# Designing a minibinder against a toxin co-regulated pilus biosynthesis Q family protein

The target is a toxin co-regulated pilus biosynthesis Q family protein from Betaproteobacteria, possibly a single domain of it.

Target sequence: MLQLVPGKGRISAALRDYAKANGWELAWEMERDFPIDYPATFSGTFLEVMEQVAKSLQNTDTPIRIKVYEANKVIRVIHATR

Starting binder: GASFSSPVFEVIKGGSDALFDELLRIRARLLALGDPESLRVAANMIAAYARLESEEEREAFLRRMREFLRRR

Backbone model:
């Protein structure tokens, strides 16, 4: 379960902490970070939660893509043009 | 925005990003070596790569990592 709390830091930090707690390493490759604007709770497996987060971010003015390297336990957050 | 369609969530099995694939291969080799210096470099490689802003910088970083691995 991942819980996003408005005013409690940025989404990159929340995702990095969540990934680490699940044995994954998160690579934030975007120049921009996002404030947490609304409370949100995501439930499911680690990858299901990451997919839900990716979908919640796709409606921003900055397209993102999350790439999952399952064999390596690495997850990348990148600009959608990469 | 335009109505550009691209995958938001993608599970990579390899071969889609040659530089990142090589980064992961070098990291795996350093983890396997297991000495303190190799482990420290491996622990920081992903974050260091992620901060780079151009393909030229990423290529230069990989050249340095290949040389580091070669000297082990």
């Amino acid at each position: 379960m991942l819980q996003l709390v408005p005013g409690k830091g940025r989404i990159s930090a929340a995702l990095r902490d969540y990934a680490k707690a699940n044995g994954w390493e998160l690579a934030w490759e975007m120049e921009r970070d996002f404030p947490i604007d609304y409370p949100a709770t995501f439930s499911g497996t680690f990858l299901e939660v990451m997919e839900q987060v990716a979908k919640s971010l796709q409606n921003t003015d900055t397209p993102i893509r999350i790439k999952v390297y399952e064999a390596n336990k690495v997850i990348r957050v990148i600009h959608a043009t990469r | 925005g335009a109505s550009f369609s691209s995958p938001v969530f993608e599970v990579i099995k390899g071969g889609s990003d040659a530089l990142f694939d090589e980064l992961l291969r070098i990291r795996a080799r350093l983890l396997a070596l297991g000495d303190p210096e190799s482990l420290r470099v491996a622990a920081n490689m992903i974050a260091a790569y992620a901060r780079l802003e151009s393909e030229e910088e990423r290529e230069a970083f990989l050249r340095r990592m290949r040389e580091f691995l070669r000297r082990r």

Every structure and binding effect described here comes from computation, not measurement.

## Round 1: S16A

S16A scores above the starting binder and becomes the working design. The binder's S16 sits in a loop and only grazes target Y69, while alanine makes no lasting contact at all. The contacts do not explain the gain.

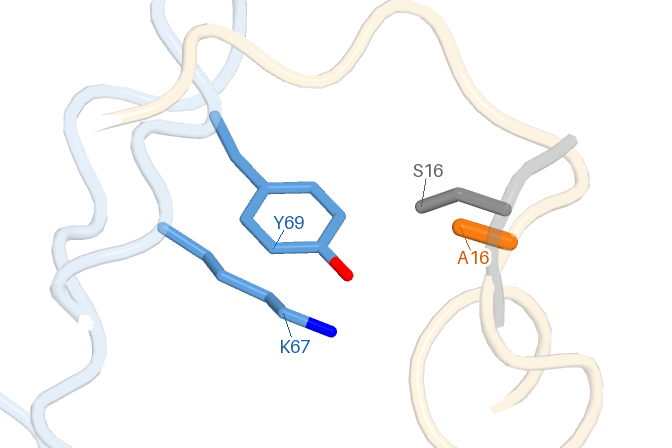
S16A near target K67 and Y69, with the old side chain in gray, the new one in orange and target residues in blue. Dashes in these pictures mark polar contacts in a single prediction; a bond that most other predictions lack is treated as absent in the text.

## Round 2: L24A

L24A is predicted to destabilize the complex severely and is dropped. From the binder's second helix, L24 rests against target Y69 and N72. With alanine there, the binder can no longer be placed reliably. A methyl group is probably too short to cover the surface that leucine buries.

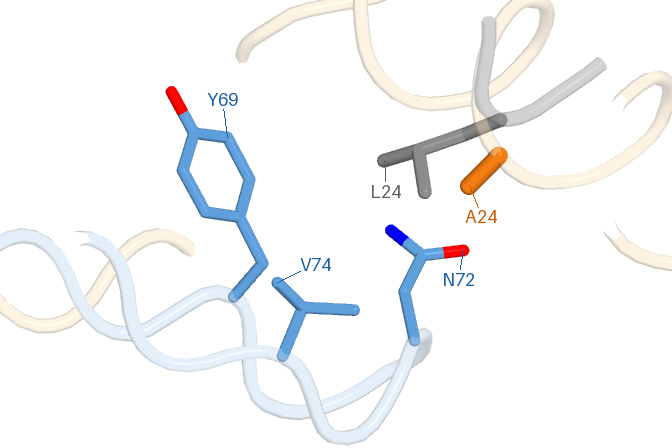
L24A with target Y69, N72 and V74.

## Round 3: V8S, F20E and E53Y

Together, V8S, F20E and E53Y score far below the working design and are discarded. The binder's V8 lies against target A54 and Q58, F20 against Y69, V74 and R76, and E53 just brushes E31. The variant has no dependable binding mode. Putting a charge on F20's largely hydrophobic patch is a plausible cause, but no substitution is isolated.

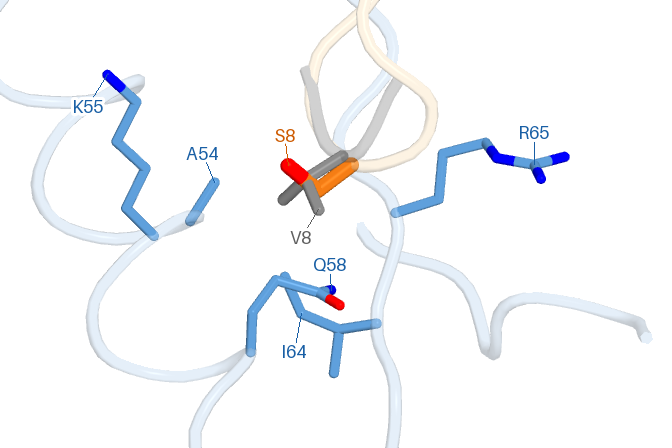
V8S with target A54, K55, Q58, I64 and R65.

## Round 4: V8Y

V8Y comes out level in the prediction, so valine stays. At this loop position, tyrosine keeps the contacts with target A54 and Q58 and the backbone hydrogen bond to I66, and also reaches K55. There seems to be room for a larger side chain but little reward for it.

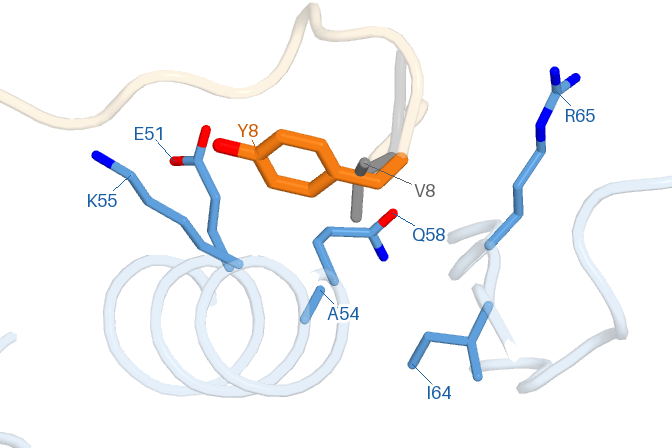
V8Y with target E51, A54, K55, Q58, I64 and R65.

## Round 5: V11R

V11R is expected to help and joins the working design. Position 11 lies on the binder's strand, which pairs with a target strand through backbone hydrogen bonds. Valine only skims target V68 and E70, whereas the long, positive arginine forms a salt bridge with E70. That charge pair is the likely source of the gain.

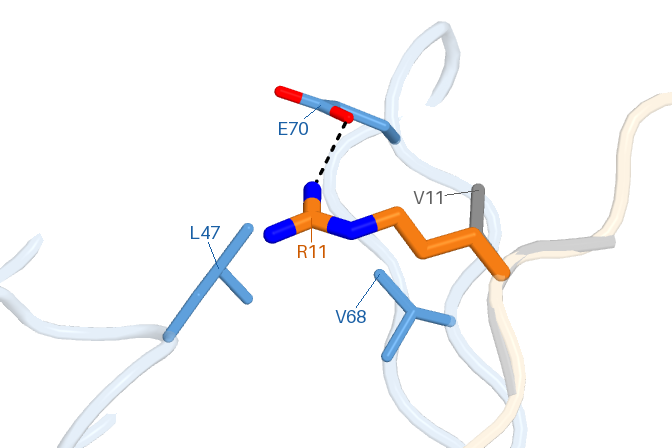
V11R with target L47, V68 and E70.

## Round 6: I46V

I46V leaves the prediction essentially unchanged and is not adopted in this round. In the binder's third helix, I46 meets target E25 and A27. Valine keeps both contacts and adds V74, suggesting that either branched hydrophobic residue suits this part of the target's sheet.

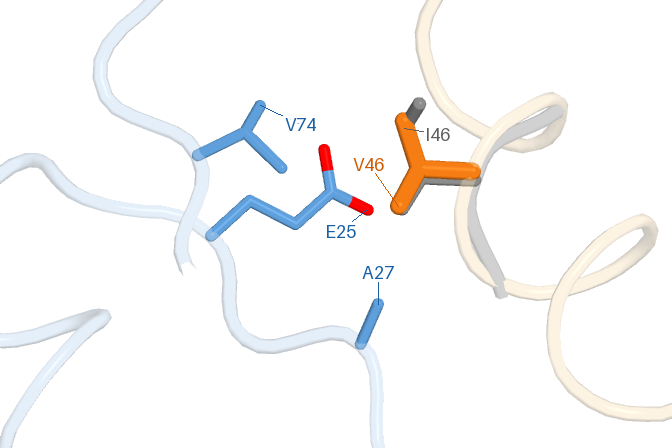
I46V with target E25, A27 and V74.

## Round 7: P7L, R27S and A50P

The combination of P7L, R27S and A50P falls far behind in the prediction and is set aside. The binder's P7 lightly touches target R65, its R27 forms a salt bridge with E25, and its A50 sits against A27. The variant cannot be docked with confidence. Serine cannot make the salt bridge, and proline may distort the third helix, but their effects cannot be separated.

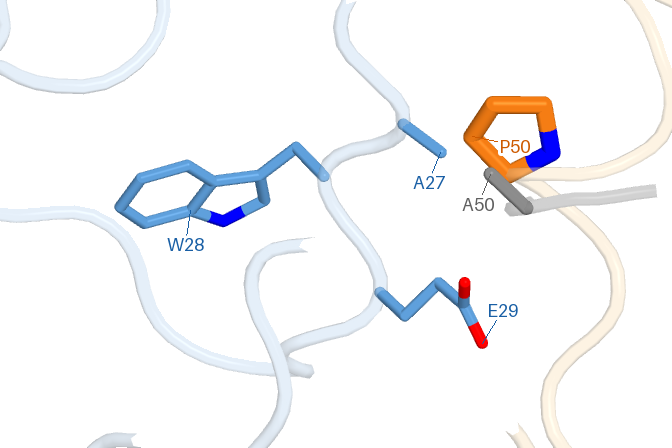
A50P laid onto the earlier design's pose, with target A27, W28 and E29.

## Round 8: G1S, I46V and E53R

G1S, I46V and E53R are jointly predicted to stabilize the complex, and all three are carried forward. Binder position 1 makes no persistent contact as either residue, and V46 again adds target V74. In a binder loop, E53 has no stable partner, whereas R53 lies against target E31 and forms a salt bridge with it.

Turning a negative charge positive beside a glutamate is an appealing explanation, especially as I46V alone is neutral. However, E53R is never tested by itself, so the gain belongs to the set.

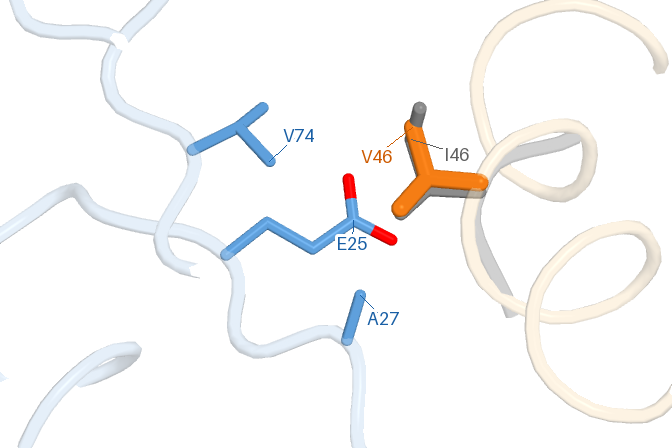
I46V with target E25, A27 and V74.

## Round 9: R58N

R58N is expected to hurt, so arginine stays. From the binder's fourth helix, R58 forms a salt bridge with target E29 while lying near the like-charged R76. Asparagine engages neither, and the binder's V46 also loses touch with target A27. The salt bridge appears to be worth more than any relief from repulsion.

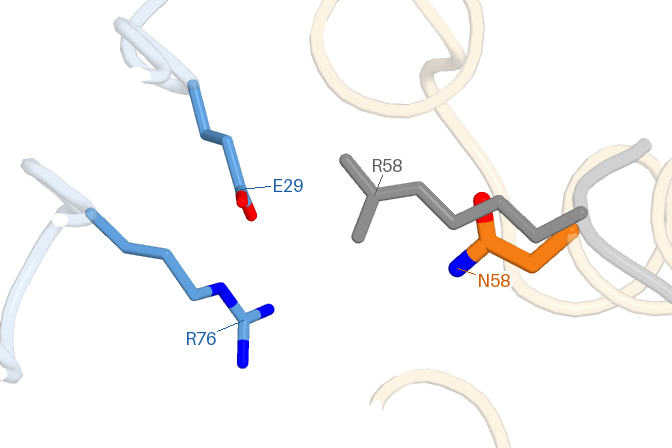
R58N with target E29 and R76.

## Round 10: L24Y

L24Y scores far below the working design and is rejected. The leucine's contacts with target Y69 and N72 give way to a complex too uncertain to interpret. Since alanine also fares badly, the site seems to need a close fit, with alanine too small and tyrosine too bulky or polar.

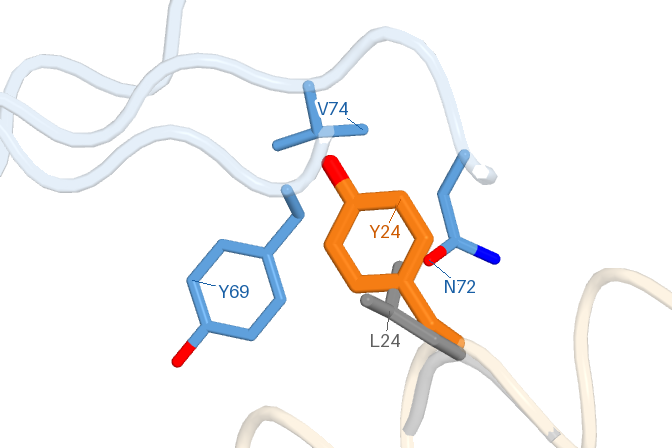
L24Y laid onto the earlier design's pose, with target Y69, N72 and V74.

## Round 11: F4H, I12Q and F20V

F4H, I12Q and F20V together are predicted to destabilize the complex greatly, and none is kept. The binder's F4 has no regular partner, but I12 lies along target K67, V68 and Y69, with a backbone hydrogen bond to V68, and F20 covers Y69, V74 and R76. No trustworthy arrangement emerges for the variant. Making I12 polar and F20 smaller could erode the packing around Y69, though neither is tested alone.

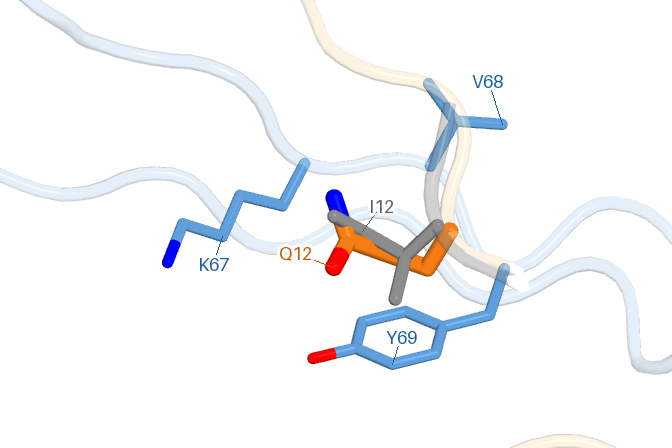
I12Q with target K67, V68 and Y69.

## Round 12: F4Y

F4Y scores about even with the working design and is passed over. Phenylalanine, in the binder's first helix, does not consistently reach the target. Tyrosine leans against target R82, but this contact with the chain's last residue brings no evident benefit.

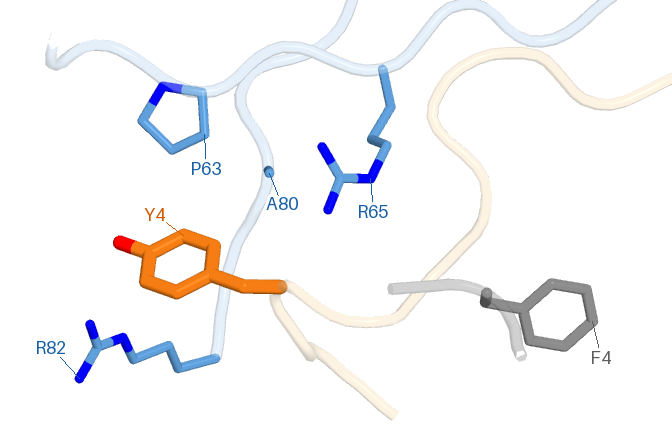
F4Y with target P63, R65, A80 and R82, with the old binder laid onto the new pose.

## Round 13: D17P

D17P comes out far behind in the prediction, and aspartate is retained. The binder's D17, in a loop, forms a salt bridge with target R76. With proline, the binder's position becomes uncertain. Proline both removes the charge and constrains the backbone, so either could be responsible.

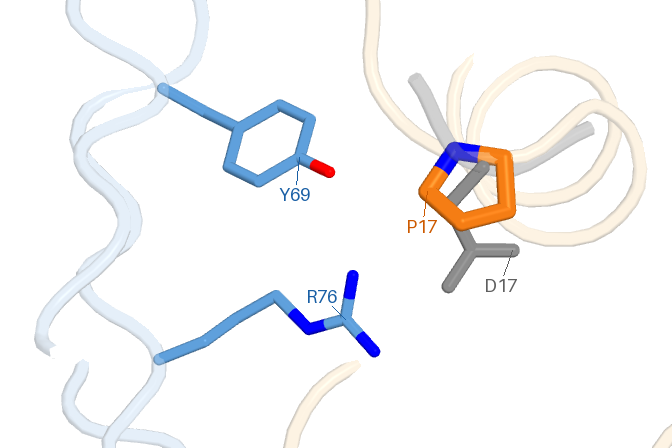
D17P laid onto the earlier design's pose, with target Y69 and R76.

## Round 14: F4S

F4S is expected neither to help nor to hurt, and phenylalanine remains. Neither side chain holds a contact with the target, although elsewhere the binder's R53 gains a hydrogen bond to the backbone of target E29. With both tyrosine and serine tolerated, position 4 appears to matter little.

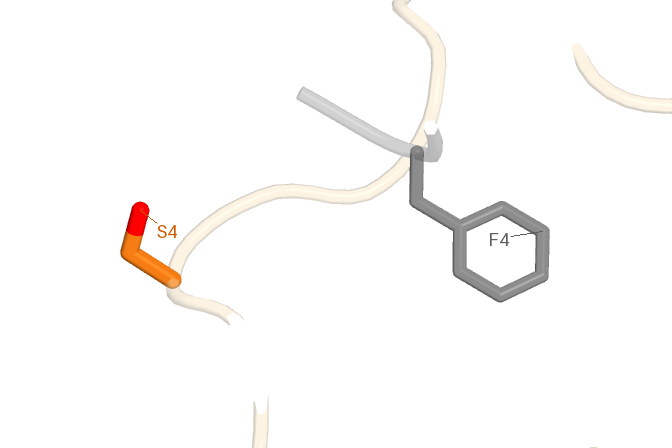
F4S, with the old binder laid onto the new pose and no target residue close enough to draw.

## Round 15: L24Y, A43G and A50G

L24Y, A43G and A50G are expected to hurt badly as a group and are abandoned. In the working design, L24 meets target Y69 and N72, A43 grazes E25, and A50 rests on A27. The variant finds no convincing placement. Glycines can loosen a helix, but L24Y alone already causes a loss this large, so the round says little about them.

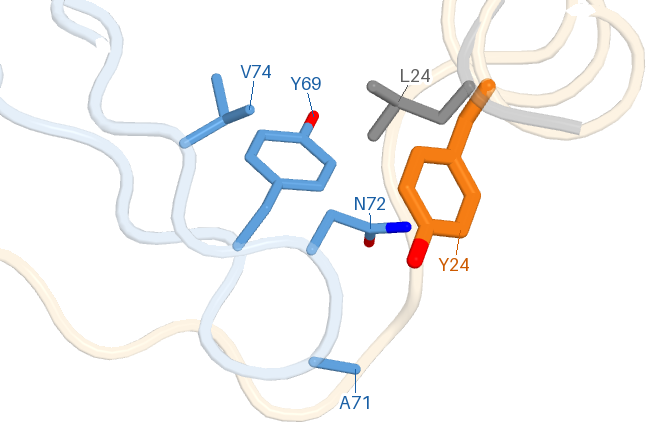
L24Y laid onto the earlier design's pose, with target Y69, A71, N72 and V74.

## Round 16: R27Y

R27Y scores far below the working design and is not kept. From the binder's second helix, R27 forms a salt bridge with target E25 and a hydrogen bond to the backbone of N72. Tyrosine maintains neither, and the binder shifts.

Binder F9 loses target L47, D17 loses its salt bridge with R76, and F20 loses Y69. New contacts from binder F9, L19 and I26 to target A54, Y69 and R76, respectively, do not compensate. R27 therefore seems to help position the whole binder.

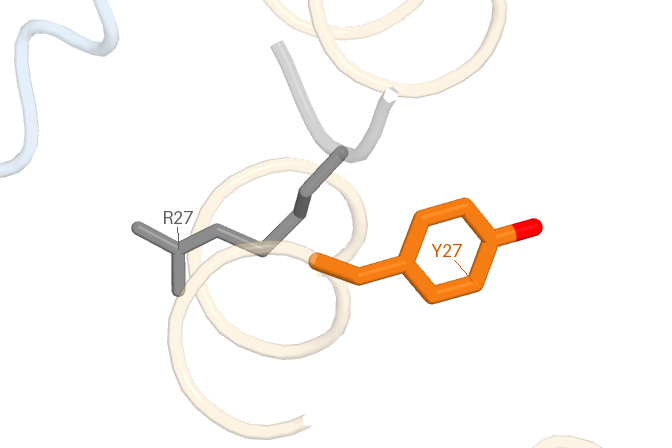
R27Y, with the old binder laid onto the new pose and no target residue close enough to draw.

## Round 17: A43L

A43L makes no clear difference to the prediction, so alanine stays. Both residues, in the binder's third helix, only brush target E25. Elsewhere, binder F9 gains target A54 and V46 loses A27. The extra bulk apparently finds nothing useful to fill.

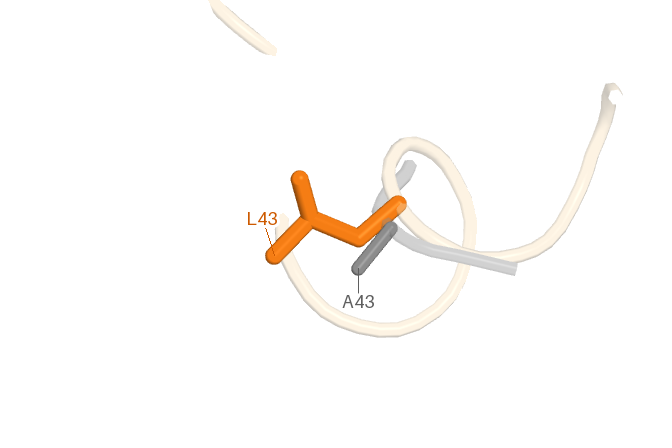
A43L, with no target residue close enough to draw.

## Round 18: F9Y

F9Y ties with the working design in the prediction and is not taken up. On the binder's strand, F9 nestles among target L47, M50, E51, I66 and V68. Tyrosine trades packing against L47 for a hydrogen bond to its backbone, keeps the other contacts and adds A54. The site seems to accept either aromatic ring.

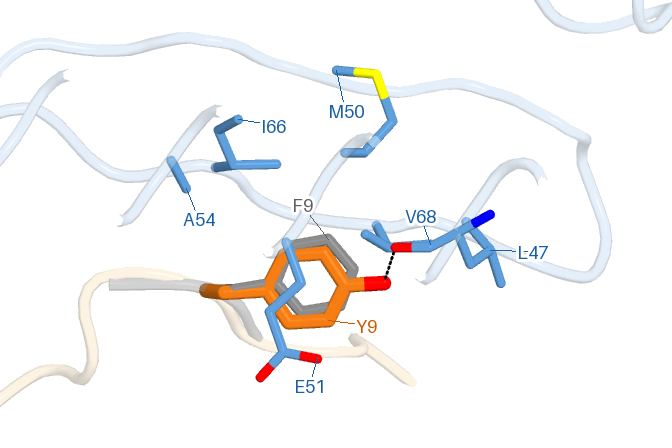
F9Y with target L47, M50, E51, A54, I66 and V68.

## The final design

The best design is the one from round 8, carrying G1S, V11R, S16A, I46V and E53R. It scores far above the starting binder, and its interface is predicted with confidence.

Final binder: SASFSSPVFERIKGGADALFDELLRIRARLLALGDPESLRVAANMVAAYARLRSEEEREAFLRRMREFLRRR

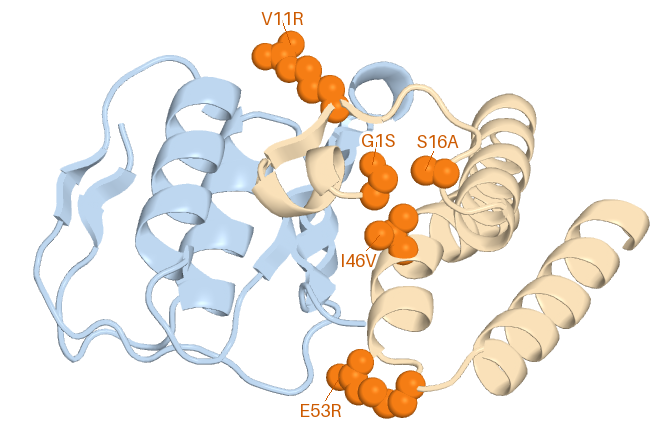
The final complex, with the target in pale blue, the binder in pale orange and side chains that differ from the start as orange spheres.

## What this target wants from a binder

The predictions favor a binder whose residues 8, 10 and 12 make backbone hydrogen bonds with target I66 and V68. Alongside them, an aromatic residue at binder position 9 fills the site between the target's helix and strand. Binder I12, F20 and L24 surround target Y69 with hydrophobic side chains. The evidence is clearest for leucine at 24, since I12 and F20 change only in combinations. Valine or isoleucine at binder position 46 suits the surface by target A27.

Around this core, the predictions favor complementary charges. Binder arginines at 11, 27 and 58 pair with target E70, E25 and E29, each supported by a single substitution. Arginine at 53 pairs with target E31, though its own contribution is unproven. The binder's acidic D17 and E10 meet target R76 and K67.

Alanine is favored over serine at binder position 16 for reasons that remain unclear, while added bulk at 4, 8 or 43 brings no predicted gain. The changes to avoid are shrinking or enlarging L24, giving up the arginine at 27 or 58, and placing proline at 17. Combinations that strip hydrophobic packing from around target Y69 are also strongly disfavored in the predictions.